# Side-chain substitutions in a minibinder against an AA9 monooxygenase

The target was an AA9 family lytic polysaccharide monooxygenase from Dikarya.

Target sequence: MATSTQSCVRQVPNNFPIEDVTSPNMSCNVNGNVPASSVCSVQAGSTVKVEWHHVSRQQTGGDDPIADSHKGPIISYLAKVDNAATATNTQSLSWFKIQEEGLNGGVWAVDRLNAKGTGEWDVKIPSNIPAGDYLLRNEIIALHSAGSYPGAQFYMGCVQIRVAGGSGGNPSPTVRFPGAYSGSDPGVRVNIWSGLSSYVIPGPPVFGSSGGSNPQPTTSQAPQPTTSQAPQPTSTTSQAPQPTGGAGGAAQWAQCGGIGHTGPTTCATGTCVKLNDYYSQCQ

Starting minibinder: LSDLSDAELFRRYPEAVRRAAAGDFDNLPVRFAYKDEDGDWRFVFANYPSPELAEELRRRFGR

Predicted complex (target, then binder):
Amino acid sequence: MATSTQSCVRQVPNNFPIEDVTSPNMSCNVNGNVPASSVCSVQAGSTVKVEWHHVSRQQTGGDDPIADSHKGPIISYLAKVDNAATATNTQSLSWFKIQEEGLNGGVWAVDRLNAKGTGEWDVKIPSNIPAGDYLLRNEIIALHSAGSYPGAQFYMGCVQIRVAGGSGGNPSPTVRFPGAYSGSDPGVRVNIWSGLSSYVIPGPPVFGSSGGSNPQPTTSQAPQPTTSQAPQPTSTTSQAPQPTGGAGGAAQWAQCGGIGHTGPTTCATGTCVKLNDYYSQCQ
Amino acid sequence: LSDLSDAELFRRYPEAVRRAAAGDFDNLPVRFAYKDEDGDWRFVFANYPSPELAEELRRRFGR
Repeated sequence: MATSTQSCVRQVPNNFPIEDVTSPNMSCNVNGNVPASSVCSVQAGSTVKVEWHHVSRQQTGGDDPIADSHKGPIISYLAKVDNAATATNTQSLSWFKIQEEGLNGGVWAVDRLNAKGTGEWDVKIPSNIPAGDYLLRNEIIALHSAGSYPGAQFYMGCVQIRVAGGSGGNPSPTVRFPGAYSGSDPGVRVNIWSGLSSYVIPGPPVFGSSGGSNPQPTTSQAPQPTTSQAPQPTSTTSQAPQPTGGAGGAAQWAQCGGIGHTGPTTCATGTCVKLNDYYSQCQ
Repeated sequence: LSDLSDAELFRRYPEAVRRAAAGDFDNLPVRFAYKDEDGDWRFVFANYPSPELAEELRRRFGR
């Protein structure tokens, strides 16, 4: 019987996004400095699957894995640690981006995730990294309200992994969370409903492996290649959803309370049931 | 869910069942990892138990 379940995914209290890019919760979410009890061994160069769910594994369909309106990129990072099961200061870690998908041919990474229907997203563990312990940070950025800042919604979590095999030197570039994103980044503050034809994914480029050679030159490769001005959207009267805070009560199964909740606190249907300190739901 | 044995429920939701069996219904962890049939890791990024799961765990392990 090979059904081994491991507690290597750090917990989160609810499905509440992070919206403040300066928050210490940008690294591994709320409670993200609390280790899970196990470390999952993975082979360098192998593919793992992140299984995204809005609520739980048994509630497929509807807004699972994420609401269709929540368009945006899906991004993965690693940070080397001494011991993944004890690492507790995730804000101080040096994160390098291993994978990113944004907008391609008018299709968002979130659109591709939802089209699968299972919530599965492949993440390739690089082969050109040192063996050892890492935190794996997986993130969806939902941009449906990102026309102003705050507005972008950051959904993430961290996995405790031990990479076997691998080769190469220190991956670069690295960033901190918080620190990697700014409210003024073109990939964080952006109106996606105006006919956007290209999208600049926030954060560093996908790491440049040294492959066991010298560290990446810290270069000031001059001005970066022009992502020259994204075409200014010149849309007319596209009535993209513009939620401005509901006053008519939350819908069934919608959030109606919890620490940090800024939406309706009453239910248009049903009763507001506390599920934890950060989340109450109309049932 | 109500038709699952305790063993089957544990196999599906091991961390949530451990917490519920210990009397802790305020934080039912639902994120975990497992290997699928092909031997690939799956990292489950669920956020909280469904109302049905929370109710069933409270029914089985409450009081």

All structures and outcomes described here were computed rather than measured.

## Trial 1

W41->L + R42->E altered the binder's second strand, where W41 lay against target Q6, C40, V42 and V48, and R42 formed salt bridges with target E51 and E120. The variant was predicted to bind far worse and had no reliable pose. Leucine probably covered too little surface, while glutamate would have faced like charges.

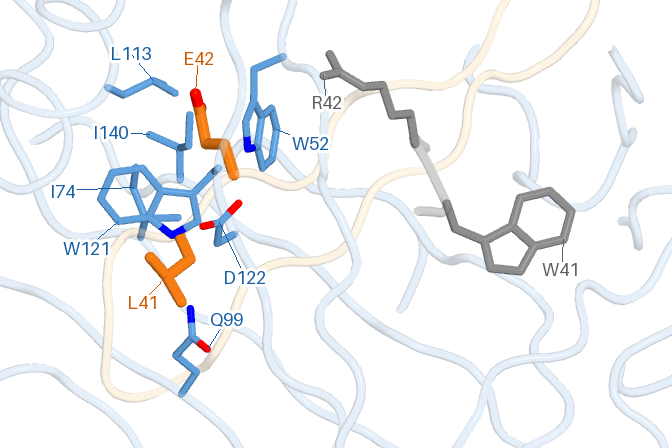
W41->L + R42->E on the earlier pose, near target W52, W121 and D122, with old side chains gray, new ones orange and target residues blue. Dashes in these pictures mark polar contacts in a single prediction; the description keeps to bonds found in a majority of the models.

## Trial 2

R31->Y + A46->Y replaced a first-strand arginine touching target V9, Q11 and V12, and a loop alanine beside target S56. The calculation disfavored the pair. Y46 reached target N15, N29, W52 and H53, but the binder shifted and its N47 left target N14 and N15. Accommodating the larger ring may have displaced the loop.

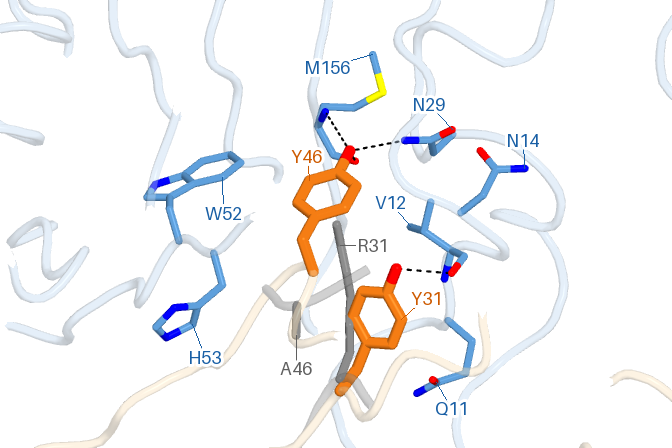
R31->Y + A46->Y with target Q11, V12, N29, W52 and H53.

## Trial 3

P29->V + R31->D changed two binder residues that contacted target Q11. The pair was predicted to impair binding severely, and no dependable pose emerged. Aspartate lacks arginine's long aliphatic stem, which may have mattered against target V9 and V12.

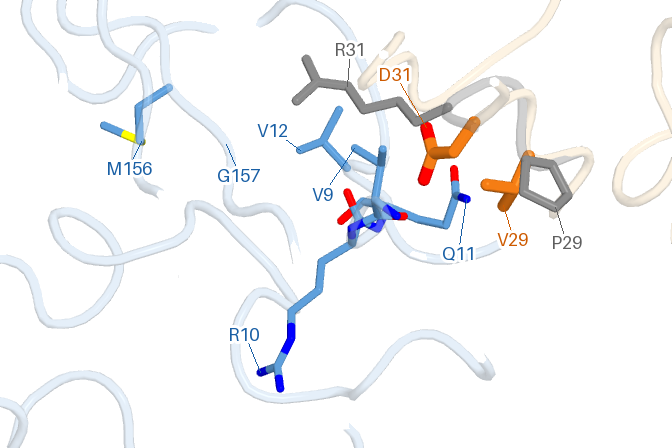
P29->V + R31->D on the earlier pose, near target V9, Q11 and V12.

## Trial 4

L1->W + A33->I combined a terminal position lacking stable contacts with a first-strand position whose backbone paired with target Q6. The variant ranked much lower and could not be placed reliably. Branched isoleucine plausibly crowded the paired backbones, although the tryptophan's effect was not separated.

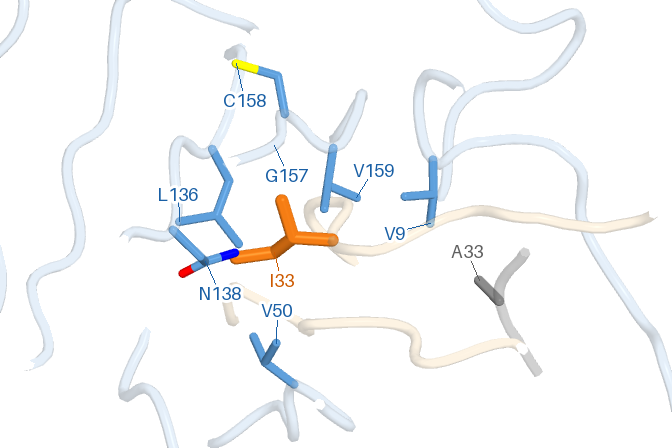
A33->I on the earlier pose, near target V9, V50 and V159.

## Trial 5

Y13->F + R31->T altered a loop tyrosine that grazed target Q58 and the arginine lying over target V9 and V12. Predicted binding diminished. F13 held no lasting contact, and T31 hydrogen-bonded to the backbone of target V9 but missed V12. The pose moved, separating binder F45 from target N138; threonine was perhaps too short to preserve the original fit.

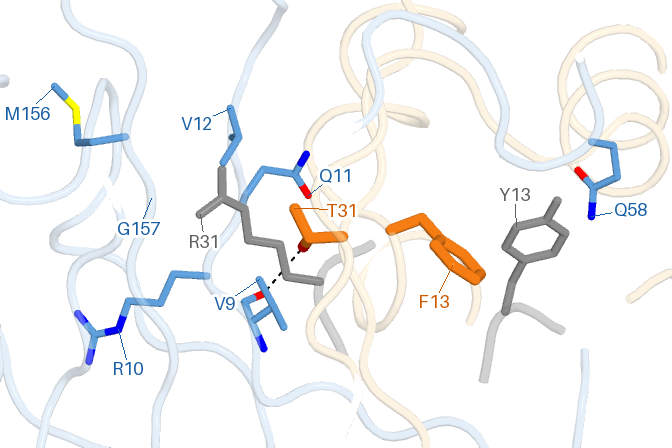
Y13->F + R31->T with target V9, Q11, V12 and Q58.

## Trial 6

R31->V + Y34->F changed the same arginine and a first-strand tyrosine that touched target T5 and hydrogen-bonded to target R57. The design was predicted to bind worse, with an uncertain pose. Either the shorter side chain or the missing hydroxyl could have been responsible.

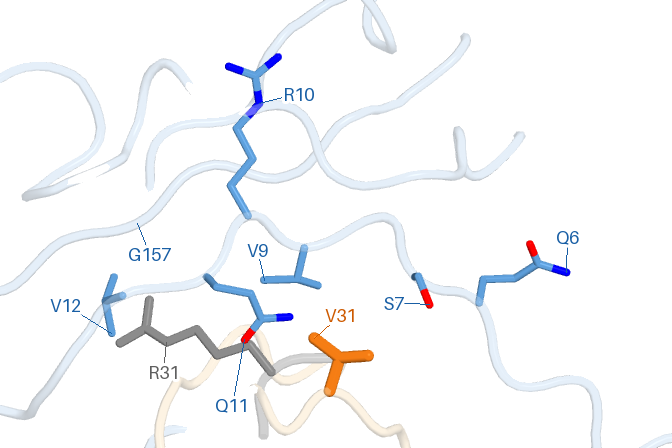
R31->V on the earlier pose, near target V9, Q11 and V12.

## Trial 7

R31->Y + Y48->D again replaced the arginine, along with a loop tyrosine resting on target N14, N15 and V55. This combination ranked lower. Y31 kept the arginine's contacts, but D48 moved to target S56 and R57, and binder N47 lost target N14 and N15. The aromatic ring at 48 may have helped seat this loop.

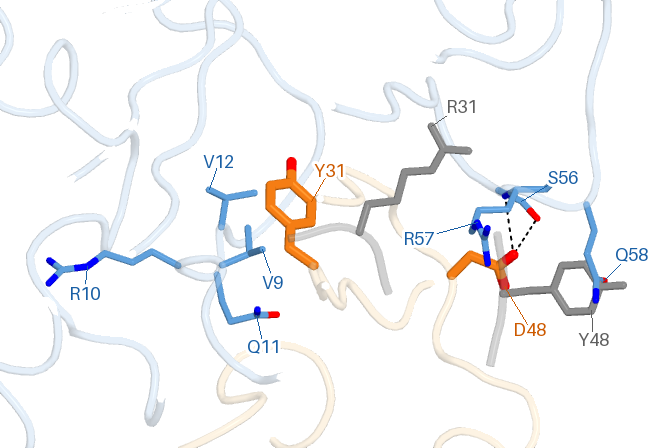
R31->Y + Y48->D, with the old binder overlaid on the new pose, near target V9, V12, S56 and R57.

## Trial 8

A33->G + P51->S removed the methyl group from the residue paired with target Q6 and replaced a third-helix proline that had no persistent contact. The pair was predicted to improve binding and became the current lead. G33 retained the backbone pairing, and S51 stayed clear of the target. Glycine may have eased a tight approach, though the contacts showed no gain to explain the result.

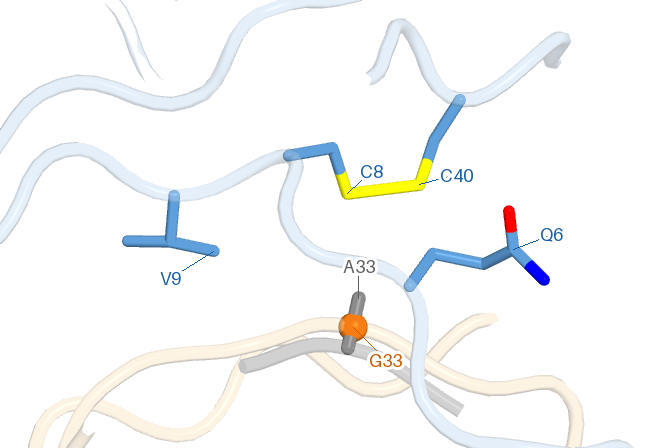
A33->G with target Q6, C8, V9 and C40.

## Trial 9

V30->S + E52->D changed a loop valine whose backbone bonded to target Q11 and a third-helix glutamate that only brushed target Q58. The calculation favored the variant, making it the current lead. S30 kept the backbone bond, while binder D52 and S51 now hydrogen-bonded to target Q58. The shorter acid probably suited this polar contact, although S30 may also have contributed.

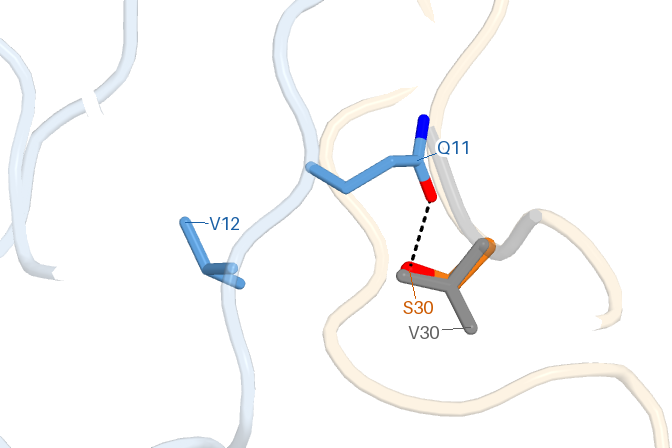
V30->S with target Q11 and V12.

## Trial 10

E37->Y + F43->A replaced a loop glutamate touching target M1 and a second-strand phenylalanine set among target C8, V9, C40, V48 and V159. Predicted binding fell sharply, and no credible pose remained. Alanine would likely have left this hydrophobic site largely empty.

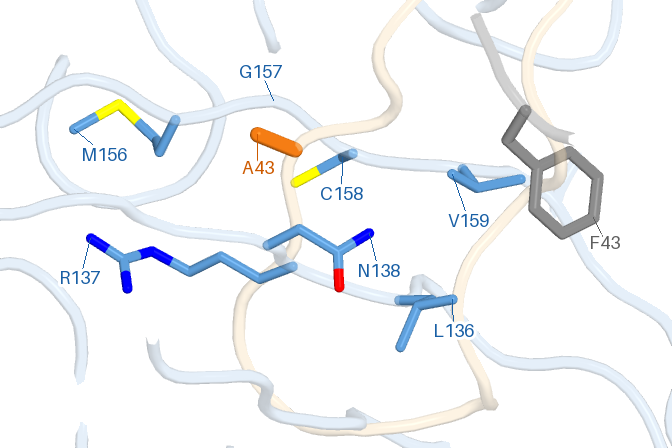
F43->A on the earlier pose, near target L136, N138 and V159.

## Trial 11

F43->W + D52->P enlarged that same ring and removed the aspartate bonded to target Q58. The variant ranked far below the current lead. W43 reached target V42, L136 and I161, but P52 scarcely met Q58, and binder R12 and K35 lost backbone bonds to target T5 and T3. The added packing apparently could not offset the lost hydrogen bonds.

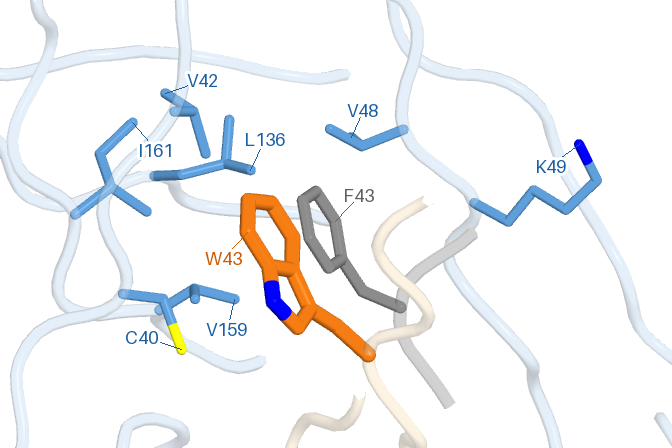
F43->W with target C40, V42, V48, L136 and I161.

## Trial 12

E37->D + R42->L shortened the acid beside target M1 and replaced the arginine that bridged target E51 and E120 but sat near positively charged target R57. Predicted binding was essentially unchanged, so the current lead stood. D37 lost its contact, while L42 still lay against target K49, E51 and E120. Relief of repulsion, or a new salt bridge from binder D36 to target K49, may have compensated for the lost ion pairs.

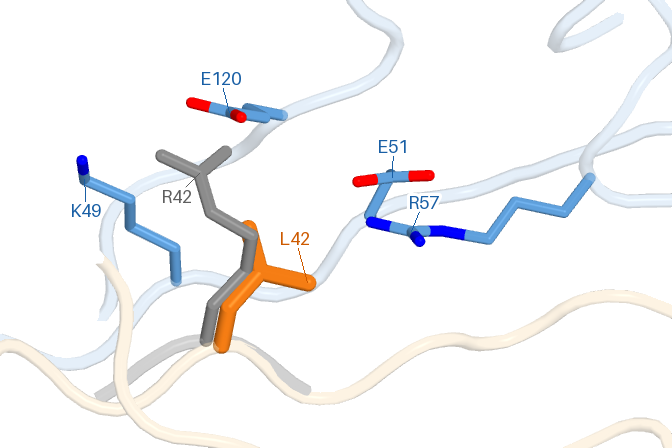
R42->L with target K49, E51, R57 and E120.

## Trial 13

W41->D + R42->E put acids in place of the tryptophan covering target C40, V42 and V48 and the arginine facing target E51 and E120. The pair was strongly disfavored by the calculation and gave no trustworthy pose. As in trial 1, lost hydrophobic cover and charge repulsion were both plausible causes.

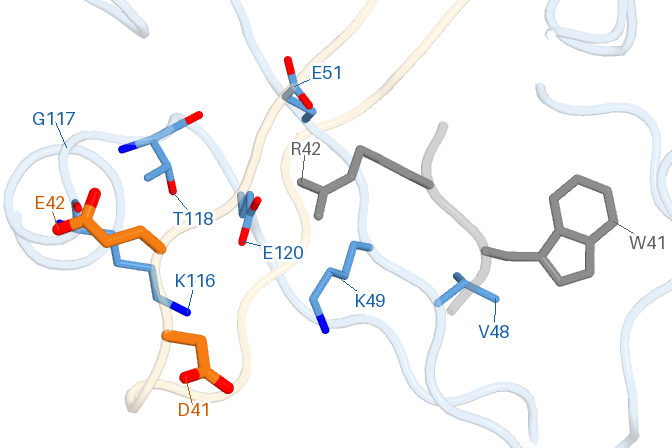
W41->D + R42->E on the earlier pose, near target V48, K49, E51 and E120.

## Trial 14

G33->N + D52->S altered the glycine paired with target Q6 and the aspartate engaging target Q58. The design was predicted to bind much worse, and its placement was unresolved. Like isoleucine, asparagine may have been too large at 33, though losing the aspartate could also have mattered.

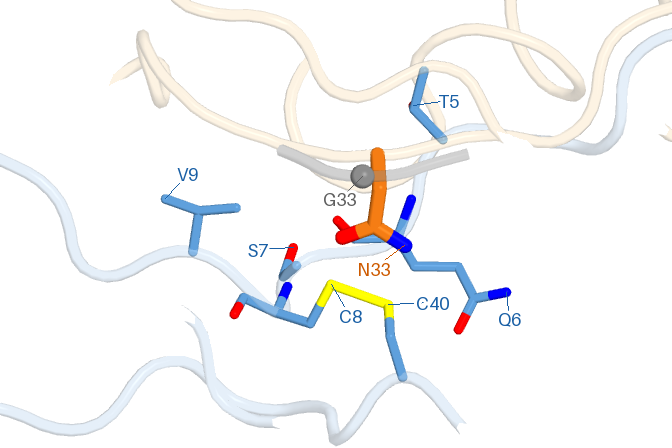
G33->N on the earlier pose, near target Q6, C8, V9 and C40.

## Trial 15

R42->Q + F43->W neutralized the arginine facing target E51 and E120 and enlarged the ring beside target V9 and V159. The pair was predicted to diminish binding greatly, leaving no reliable pose. Because leucine had been tolerated at 42 and both W43 variants fared poorly, an oversized ring was the likelier cause.

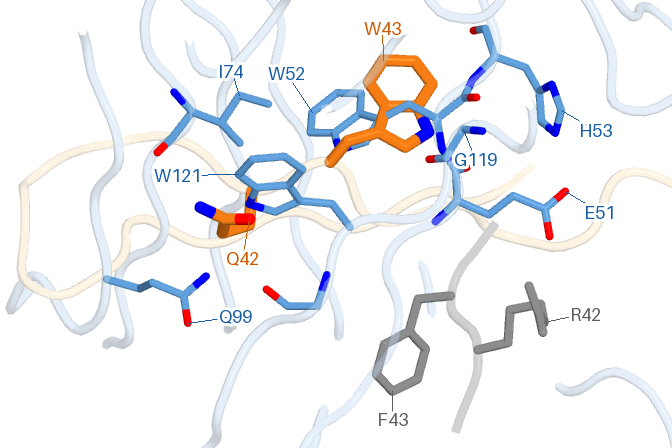
R42->Q + F43->W on the earlier pose, near target E51, W52 and H53.

## Trial 16

D36->N + S51->P neutralized a first-strand aspartate in marginal contact with target A2 and K49, and restored proline where serine had hydrogen-bonded to target Q58. The pair was predicted to boost binding and became the current lead. N36 made no stable contact, P51 rested on target Q58, and binder A46 gained target H53. Proline may have steadied the start of the helix, but the contacts offered no clear explanation.

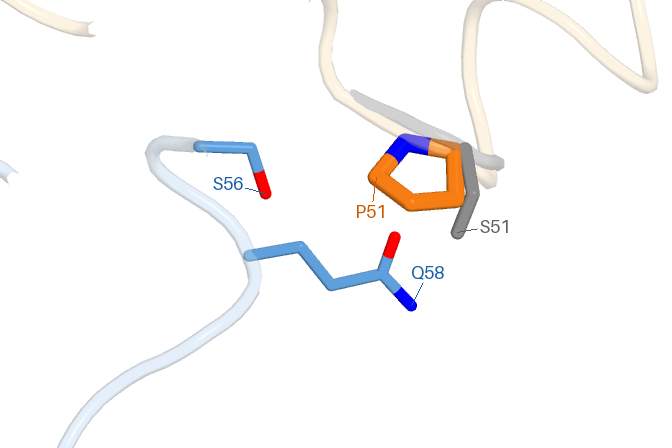
S51->P, with the old binder overlaid on the new pose, near target S56 and Q58.

## Trial 17

R11->Q + A21->E changed a first-helix arginine whose backbone bonded to target S4 and a second-helix alanine without lasting contacts. The variant ranked about level with the current lead and was not adopted. Binder Q11 kept the backbone bond and E21 remained free, suggesting that neither side chain mattered much to the interface.

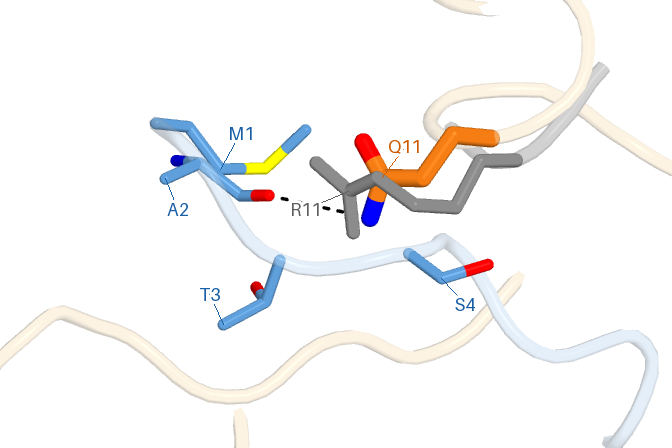
R11->Q with target M1, A2, T3 and S4.

## The final design and the target's preferences

The best design came from trial 16. It carried V30->S + A33->G + D36->N + E52->D relative to the start and was predicted to bind far better, with a confidently modelled interface.

Final sequence: LSDLSDAELFRRYPEAVRRAAAGDFDNLPSRFGYKNEDGDWRFVFANYPSPDLAEELRRRFGR

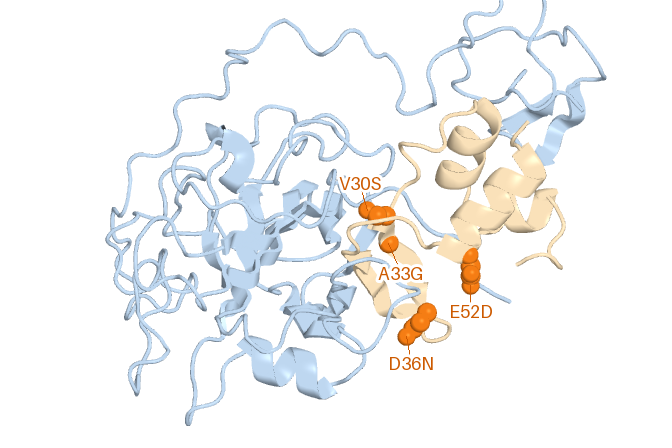
The final complex, with the target pale blue, the binder pale orange and changed side chains as orange spheres.

The predictions favored a binder whose residues 41 to 48 paired backbones with target K49 to V55, presenting W41, F43 and F45 to a hydrophobic surface that included target V9, C40, V48 and V159. F45 was never varied, and since all substitutions came in pairs, preferences at single positions remain inferences.

Around this core, the calculations favored glycine at 33 against target Q6, a long arginine at 31 over target V9 and V12, and tyrosines at 34 and 48 beside target R57 and N14, respectively. A small residue at 46 appeared to suit the loop, and P51 and D52 fitted target Q58. Position 42 accepted arginine or leucine. The changes to avoid, by these predictions, were bulk at 33 or 46, a smaller or larger residue at 43, loss of the ring at 41 or 48, and an acid facing target E51 and E120.